# Editing a minibinder against a DUF86 domain-containing protein

The target is a DUF86 domain-containing protein from the Patescibacteria group.

Target sequence: MLDKSLVEEKFKNIREYLTEIEEILKDDEKDIEKDFRSLRTLERNFQLIVDEIIDINMHLIRELELKTADDFQSTFRVLAESGILPYDFAEKIAPVVGLRNMLIHRYEKVEKRIFINHMREEYGDFTQYMKYVDEYLKTRQNS

Starting binder: MEKEFESEEEREIYEMYAKYAKEAIERIKNVEKRIKELIKKGASEEEIEKEVKLFKRHMKYLYDVLKVLQ

Predicted structure:
Amino acid sequence: MLDKSLVEEKFKNIREYLTEIEEILKDDEKDIEKDFRSLRTLERNFQLIVDEIIDINMHLIRELELKTADDFQSTFRVLAESGILPYDFAEKIAPVVGLRNMLIHRYEKVEKRIFINHMREEYGDFTQYMKYVDEYLKTRQNS
Amino acid sequence: MEKEFESEEEREIYEMYAKYAKEAIERIKNVEKRIKELIKKGASEEEIEKEVKLFKRHMKYLYDVLKVLQ
């Protein structure tokens, strides 16, 4: 059974992580890169957000009995095929899984200023993700 | 030539990023198709610029994935 309160709890966590990211991103890329606490917080919060989103995606797929996804990136396409996310948005956000994995597995190959710029471009996508999912859940209640 | 791996974990990680690269290429092709369609329709510069920005974002991601595969 779809657990809306579980999803709302995860949204709360994502918003808290985003608030910290937004504060850090007030500084220039050079200053963030030089301040290891800021950089590690930015990286950790990004990882936590992506993990929360993957958990939400997997919960929705399981409880709505949607098509099985081949990997965590493809969960976004499955949600789009089900009308939960727009197709173009799902295509736009799916790479965050790959970026998260690059930070974990190949940290030395990820240029930190490039990562910080990804965050500047992408953190708003996390807010938009939550909006789409919340709108879907509200529509389902009213039907 | 096939790449030799020191462990099963290393091979699995390499295959994961190879799949990400293939998927990034597919996304780039999809955005390119949309840009071509918008140009043919005489779409506004604003509409086209949104797709060009997304194209650049996918290209940057592909580049990062390919660096991991080296």

All structures and binding outcomes here are computer predictions, not measurements.

## L54E

What's L54E likely to do to binding?

Prediction: Likely nothing. A negative charge replaces a hydrophobic leucine in the binder's second helix. Neither version settles convincingly on the target, and the starting design remains the running best.

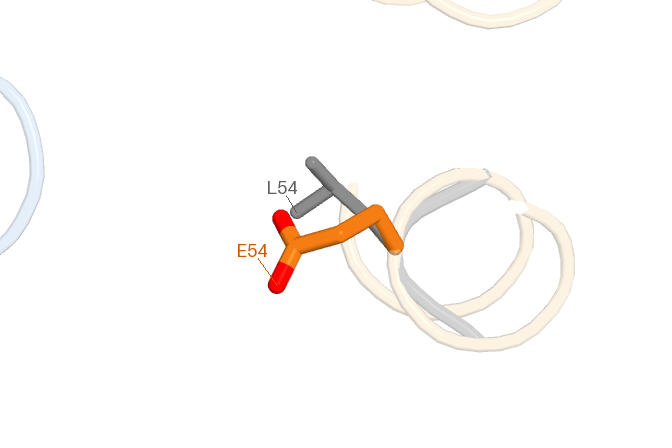
L54E, with the old binder overlaid on the new pose and no target residue near enough to draw; close-ups show old side chains gray, new ones orange and target residues blue. The close-ups each come from a single predicted structure, whose polar contacts are dashed; the text counts only contacts that most of the models share.

## R57K

Does the binder bind the target better with R57K?

Prediction: No, worse. Lysine keeps the positive charge on the second helix but offers fewer hydrogen-bonding groups. Without a reliable pose, the cause stays unclear.

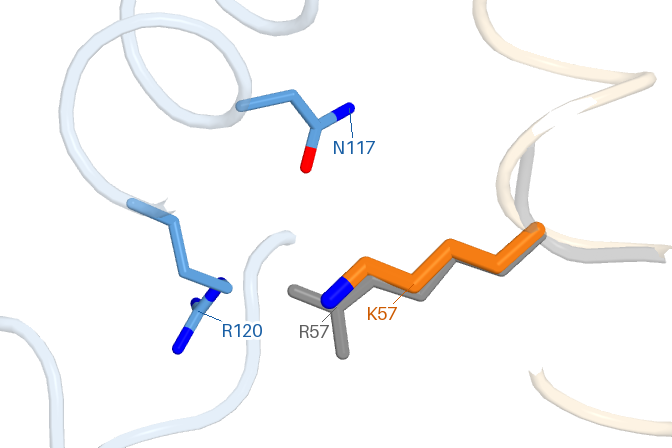
R57K near target Asn117 and Arg120, with the old binder overlaid on the new pose.

## R27Q/N30D/V68M

Should I prioritize R27Q/N30D/V68M when choosing which binders to make?

Prediction: No, deprioritize it; modelled binding falls. The first helix becomes more negative, while the second gains a longer hydrophobic side chain. The placement is still uncertain, and this variant cannot separate the edits' effects.

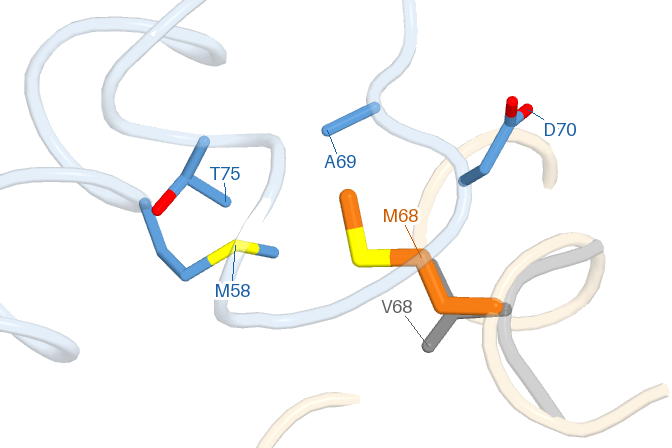
V68M near target Met58, Ala69, Asp70 and Thr75, with the old binder overlaid on the new pose.

## V65I

What's V65I likely to do to binding?

Prediction: Likely very little. Isoleucine adds a carbon to this second-helix side chain, but the binder still finds no dependable position.

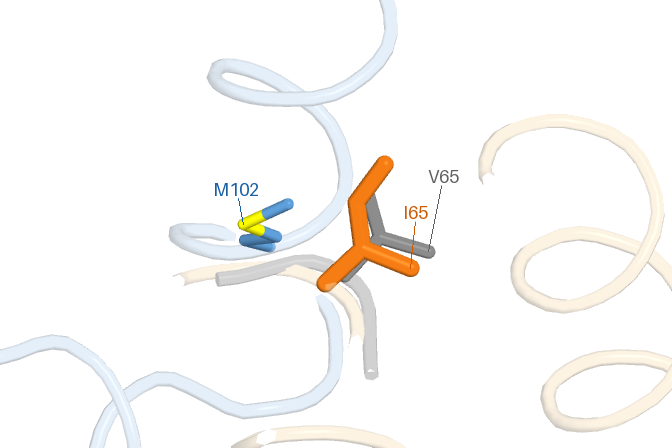
V65I beside target Met102.

## Q70E

Does the binder bind the target better with Q70E?

Prediction: No, about the same. Extra negative charge on the binder's final loop residue leaves the docking unresolved.

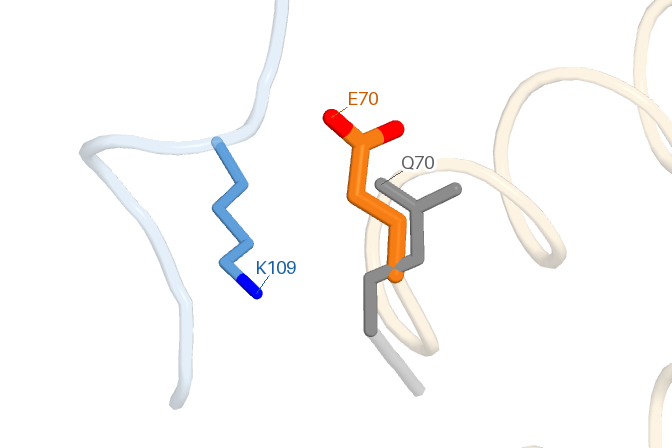
Q70E beside target Lys109.

## M16Y

Should I prioritize M16Y when choosing which binders to make?

Prediction: No, pass it over; computed binding drops. A rigid ring replaces flexible methionine in the first helix, with no trustworthy contacts to explain the decline.

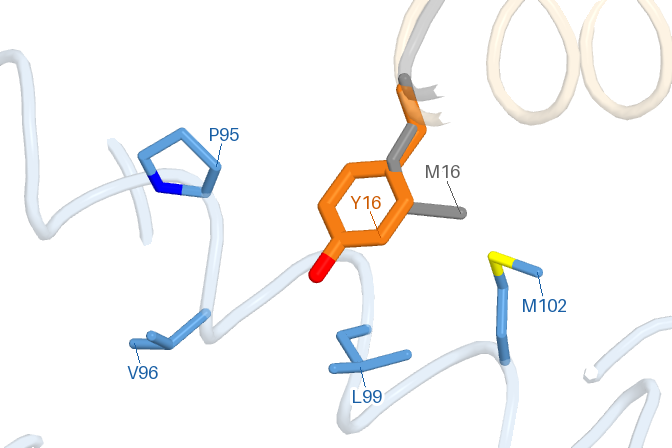
M16Y near target Pro95, Val96, Leu99 and Met102, with the old binder overlaid on the new pose.

## Y20R

What's Y20R likely to do to binding?

Prediction: Likely diminish it. The first helix trades an aromatic ring for a long, positive side chain. Both poses are too uncertain to show why that hurts.

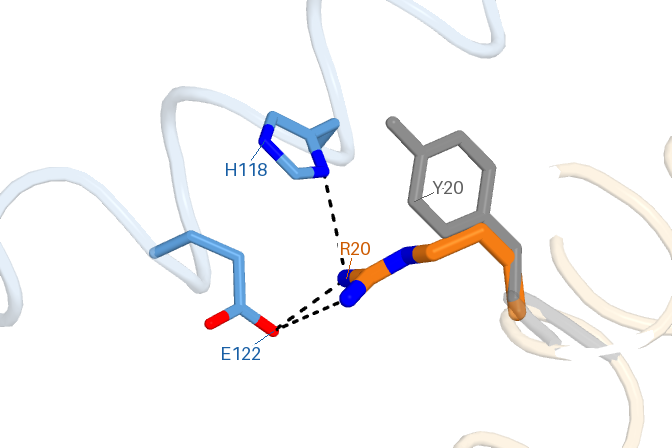
Y20R near target His118 and Glu122, with the old binder overlaid on the new pose.

## I13L/Y20Q/R34Q

Does the binder bind the target better with I13L/Y20Q/R34Q?

Prediction: No, worse. These first-helix edits reshape a hydrophobic side chain, remove a ring and drop a charge. No clear interface emerges, and no single edit can be blamed.

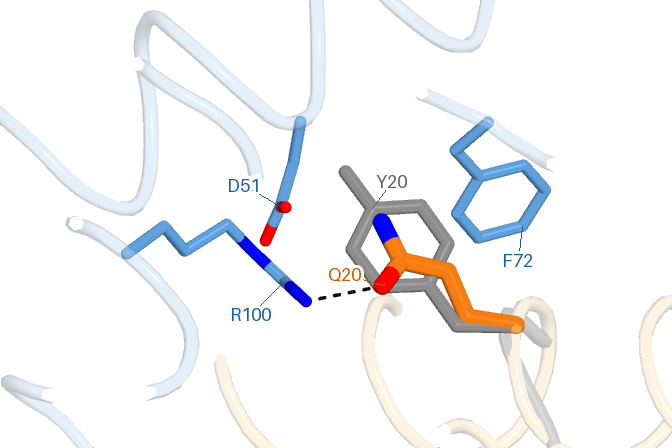
Y20Q near target Asp51, Phe72 and Arg100, with the old binder overlaid on the new pose.

## V68M

Should I prioritize V68M when choosing which binders to make?

Prediction: Yes, prioritize it; modelled binding rises. The binder now adopts a well-defined pose, with Met68, near the end of its second helix, resting against target Met102, Arg106 and Lys109. Methionine plausibly reaches farther than valine, touching both the target's methionine and the hydrocarbon stems of its charged neighbors.

This becomes the running best. It also suggests that R27Q, N30D or both caused the earlier decline of R27Q/N30D/V68M.

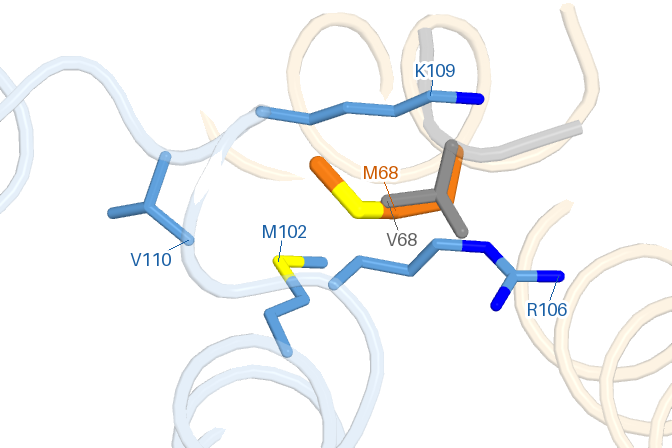
V68M among target Met102, Arg106, Lys109 and Val110.

## L54Y

What's L54Y likely to do to binding?

Prediction: Likely diminish it sharply. In the running best, binder Leu54 lies against target Lys92; with tyrosine, the defined pose disappears. The ring may be too bulky here. L54E made little difference, but had no settled interface to disrupt.

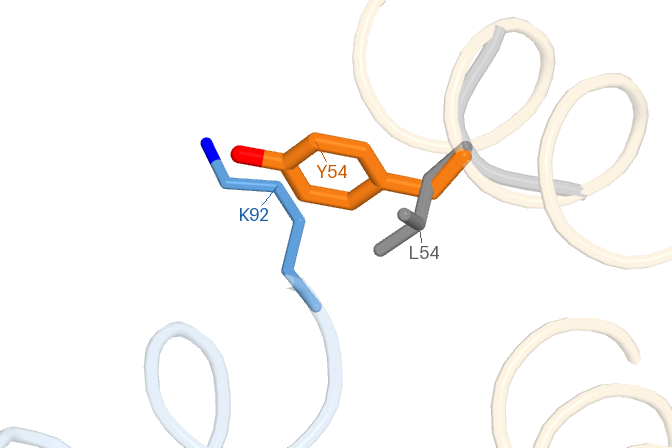
L54Y beside target Lys92, with the variant overlaid on the earlier pose.

## Y20H

Does the binder bind the target better with Y20H?

Prediction: No, much worse. Binder Tyr20 nestles against target Gln73 and Gly98 and hydrogen-bonds to Asn101. With histidine, the model can no longer place the binder reliably. Losing those contacts may contribute, though that alone does not show they are essential.

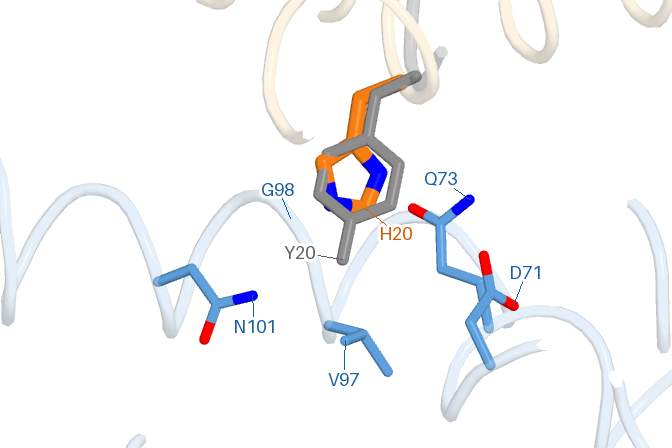
Y20H near target Gln73, Gly98 and Asn101, with the variant overlaid on the earlier pose.

## R27W

Should I prioritize R27W when choosing which binders to make?

Prediction: Yes, move it up; computed binding improves. Arg27, on the binder's first helix, touches target Glu91 and Pro95. Tryptophan keeps those contacts and extends to Gln73 and Ala94, so its broad ring probably covers this partly hydrophobic patch more fully.

Elsewhere, binder Lys19 gains a salt bridge to target Asp70, while binder Tyr61 loses contact with target Met102. R27W joins V68M in the running best.

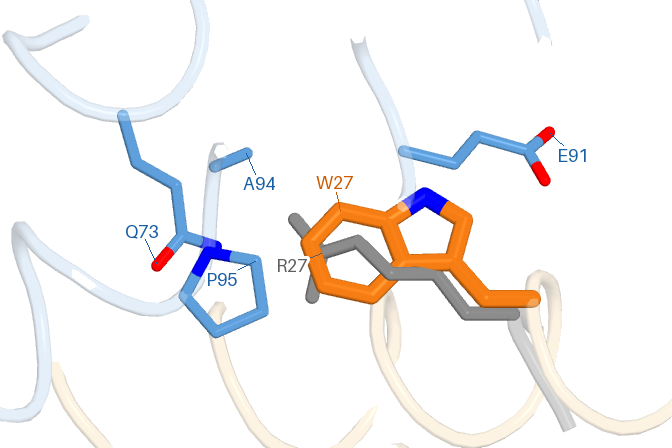
R27W against target Gln73, Glu91, Ala94 and Pro95.

## K67L

What's K67L likely to do to binding?

Prediction: Likely weaken it. Lys67, on the binder's second helix, forms a salt bridge with Glu111 in a target loop. Leucine cannot pair with that charge and only grazes target Lys109. The bridge from binder Glu10 to target Arg106 also disappears, so lost charge pairing is a reasonable explanation.

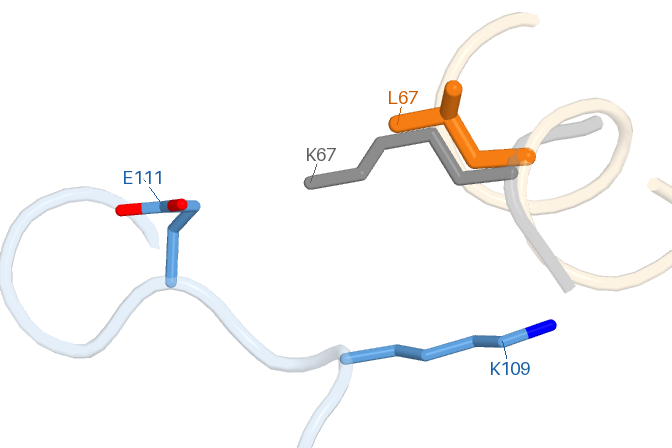
K67L near target Lys109 and Glu111.

## E23S

Does the binder bind the target better with E23S?

Prediction: No, about the same. Glu23, on the binder's first helix, hydrogen-bonds to target Gln73, which the shorter serine hardly reaches. Binder Lys19 also loses its bridge to target Asp70. These links appear dispensable, but the edit is not kept.

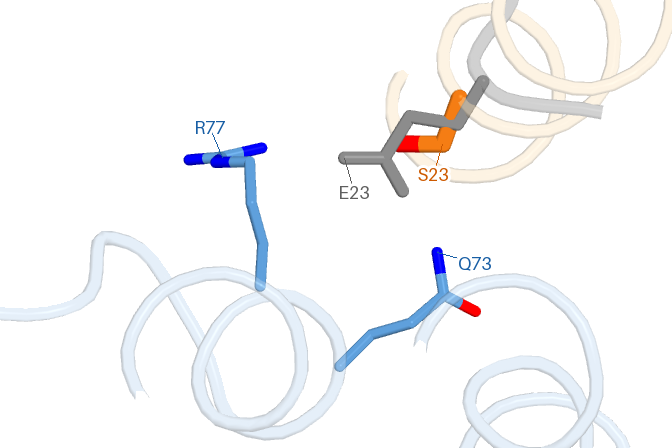
E23S near target Gln73 and Arg77.

## Y20D

Should I prioritize Y20D when choosing which binders to make?

Prediction: No particular reason; modelled binding is essentially unchanged. Aspartate only brushes Tyr20's target partners, Gln73, Gly98 and Asn101. The binder's Lys19 also loses target Asp70, and its Trp27 loses target Gln73.

New contacts may compensate: binder Ile13 meets target Arg106, binder Tyr17 hydrogen-bonds to the target's His105 backbone, and binder Lys60 touches target His118. Tyr20 stays, but its ring is evidently not always required. The contacts don't explain why aspartate is tolerated when histidine, tried before R27W, was not.

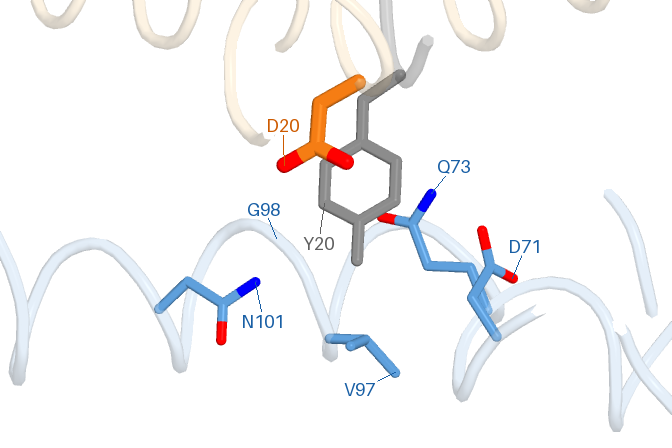
Y20D near target Asp71, Gln73, Val97, Gly98 and Asn101.

## Y17F/E51Q/M59L

What's Y17F/E51Q/M59L likely to do to binding?

Prediction: Likely enhance it greatly. On the binder's first helix, Phe17 still sits against target Asn101 and Met102, giving up tyrosine's hydrogen bonding to their backbone. On the second, Gln51 hydrogen-bonds to target Asp88, where Glu51 had no lasting contact; a neutral amide should suit that acidic partner better. Position 59 has no steady target contact before or after.

Binder Tyr61 also regains target Met102. All three edits enter the running best, and none can be credited individually.

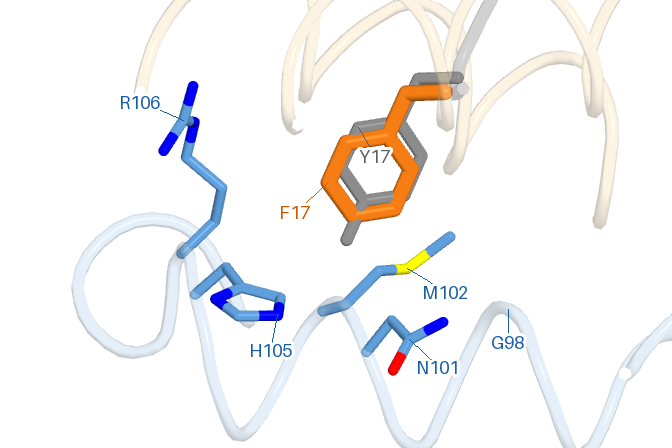
Y17F near target Gly98, Asn101, Met102, His105 and Arg106.

## F17R/K19Q/R57N

Does the binder bind the target better with F17R/K19Q/R57N?

Prediction: No, far worse. The binder loses its defined pose. Before the edits, its Phe17 lies against target Asn101 and Met102, and its Lys19 pairs with target Asp71. Its Arg57 forms a salt bridge with target Asp125 and, despite their like charges, leans on target Lys92 and hydrogen-bonds to its backbone. Removing the ring and both bridges may be too much, but their shares are unknown.

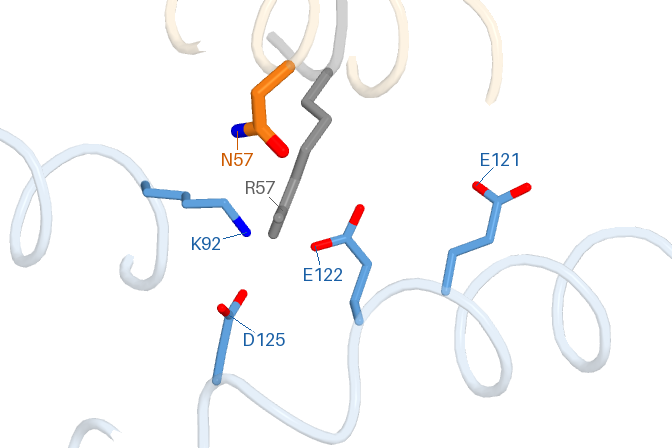
R57N near target Lys92, Glu121, Glu122 and Asp125.

## E23Q

Should I prioritize E23Q when choosing which binders to make?

Prediction: No particular reason; computed binding holds about level. Glutamine preserves binder Glu23's hydrogen bond to target Gln73. It gives up a salt bridge with target Arg77 but relieves a like-charge encounter with target Asp71, and the effects may cancel. Glu23 stays.

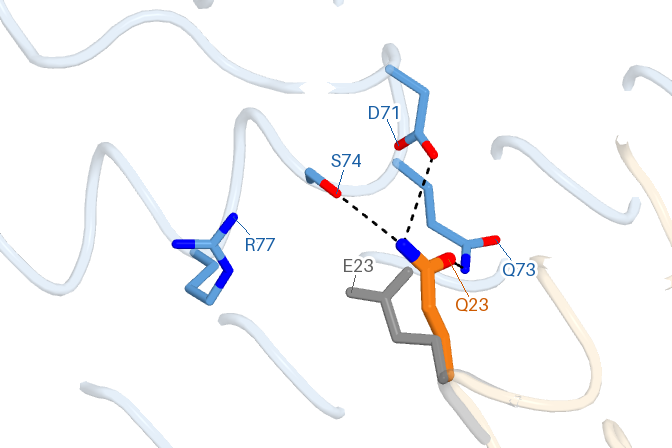
E23Q among target Asp71, Gln73, Ser74 and Arg77.

## What this target wants from a binder

The best design overall carries Y17F/R27W/E51Q/M59L/V68M. It has a confidently modelled interface and far better predicted binding than the start.

Final binder: MEKEFESEEEREIYEMFAKYAKEAIEWIKNVEKRIKELIKKGASEEEIEKQVKLFKRHLKYLYDVLKMLQ

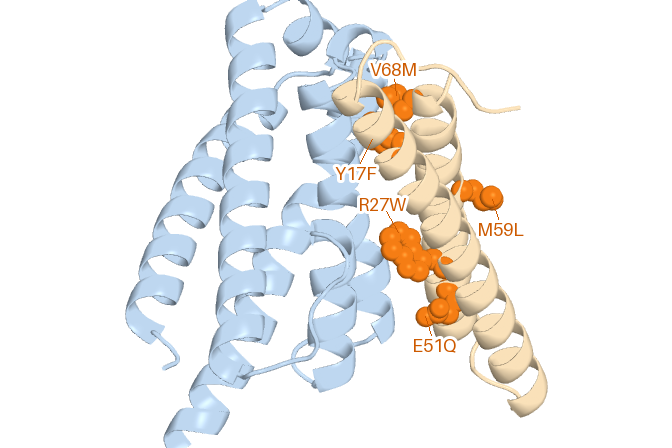
The final complex, with the target pale blue, the binder pale orange and side chains changed from the start as orange spheres.

The predictions favor hydrophobic coverage of the target's surface from Ala94 to Met102. The clearest evidence supports a broad aromatic at binder position 27, over target Ala94 and Pro95, and a long, flexible methionine at 68, against target Met102. Binder Phe17, Tyr61 and Val65 also gather around that target methionine.

Around this core, the predictions favor complementary polar groups, especially a positive side chain at binder position 67 for target Glu111. The final model also pairs binder Glu10, Lys19 and Arg57 with target Arg106, Asp71 and Asp125, respectively. A neutral amide at binder position 51 appears to suit target Asp88, though it was tested only alongside other edits.

Binder position 23 tolerates serine or glutamine. Position 20 is less predictable: aspartate is tolerated, while histidine and arginine fare poorly in earlier designs. The predictions argue against tyrosine at 54, leucine at 67 and the combination F17R/K19Q/R57N, and, with less structural support, against tyrosine at 16 and lysine at 57.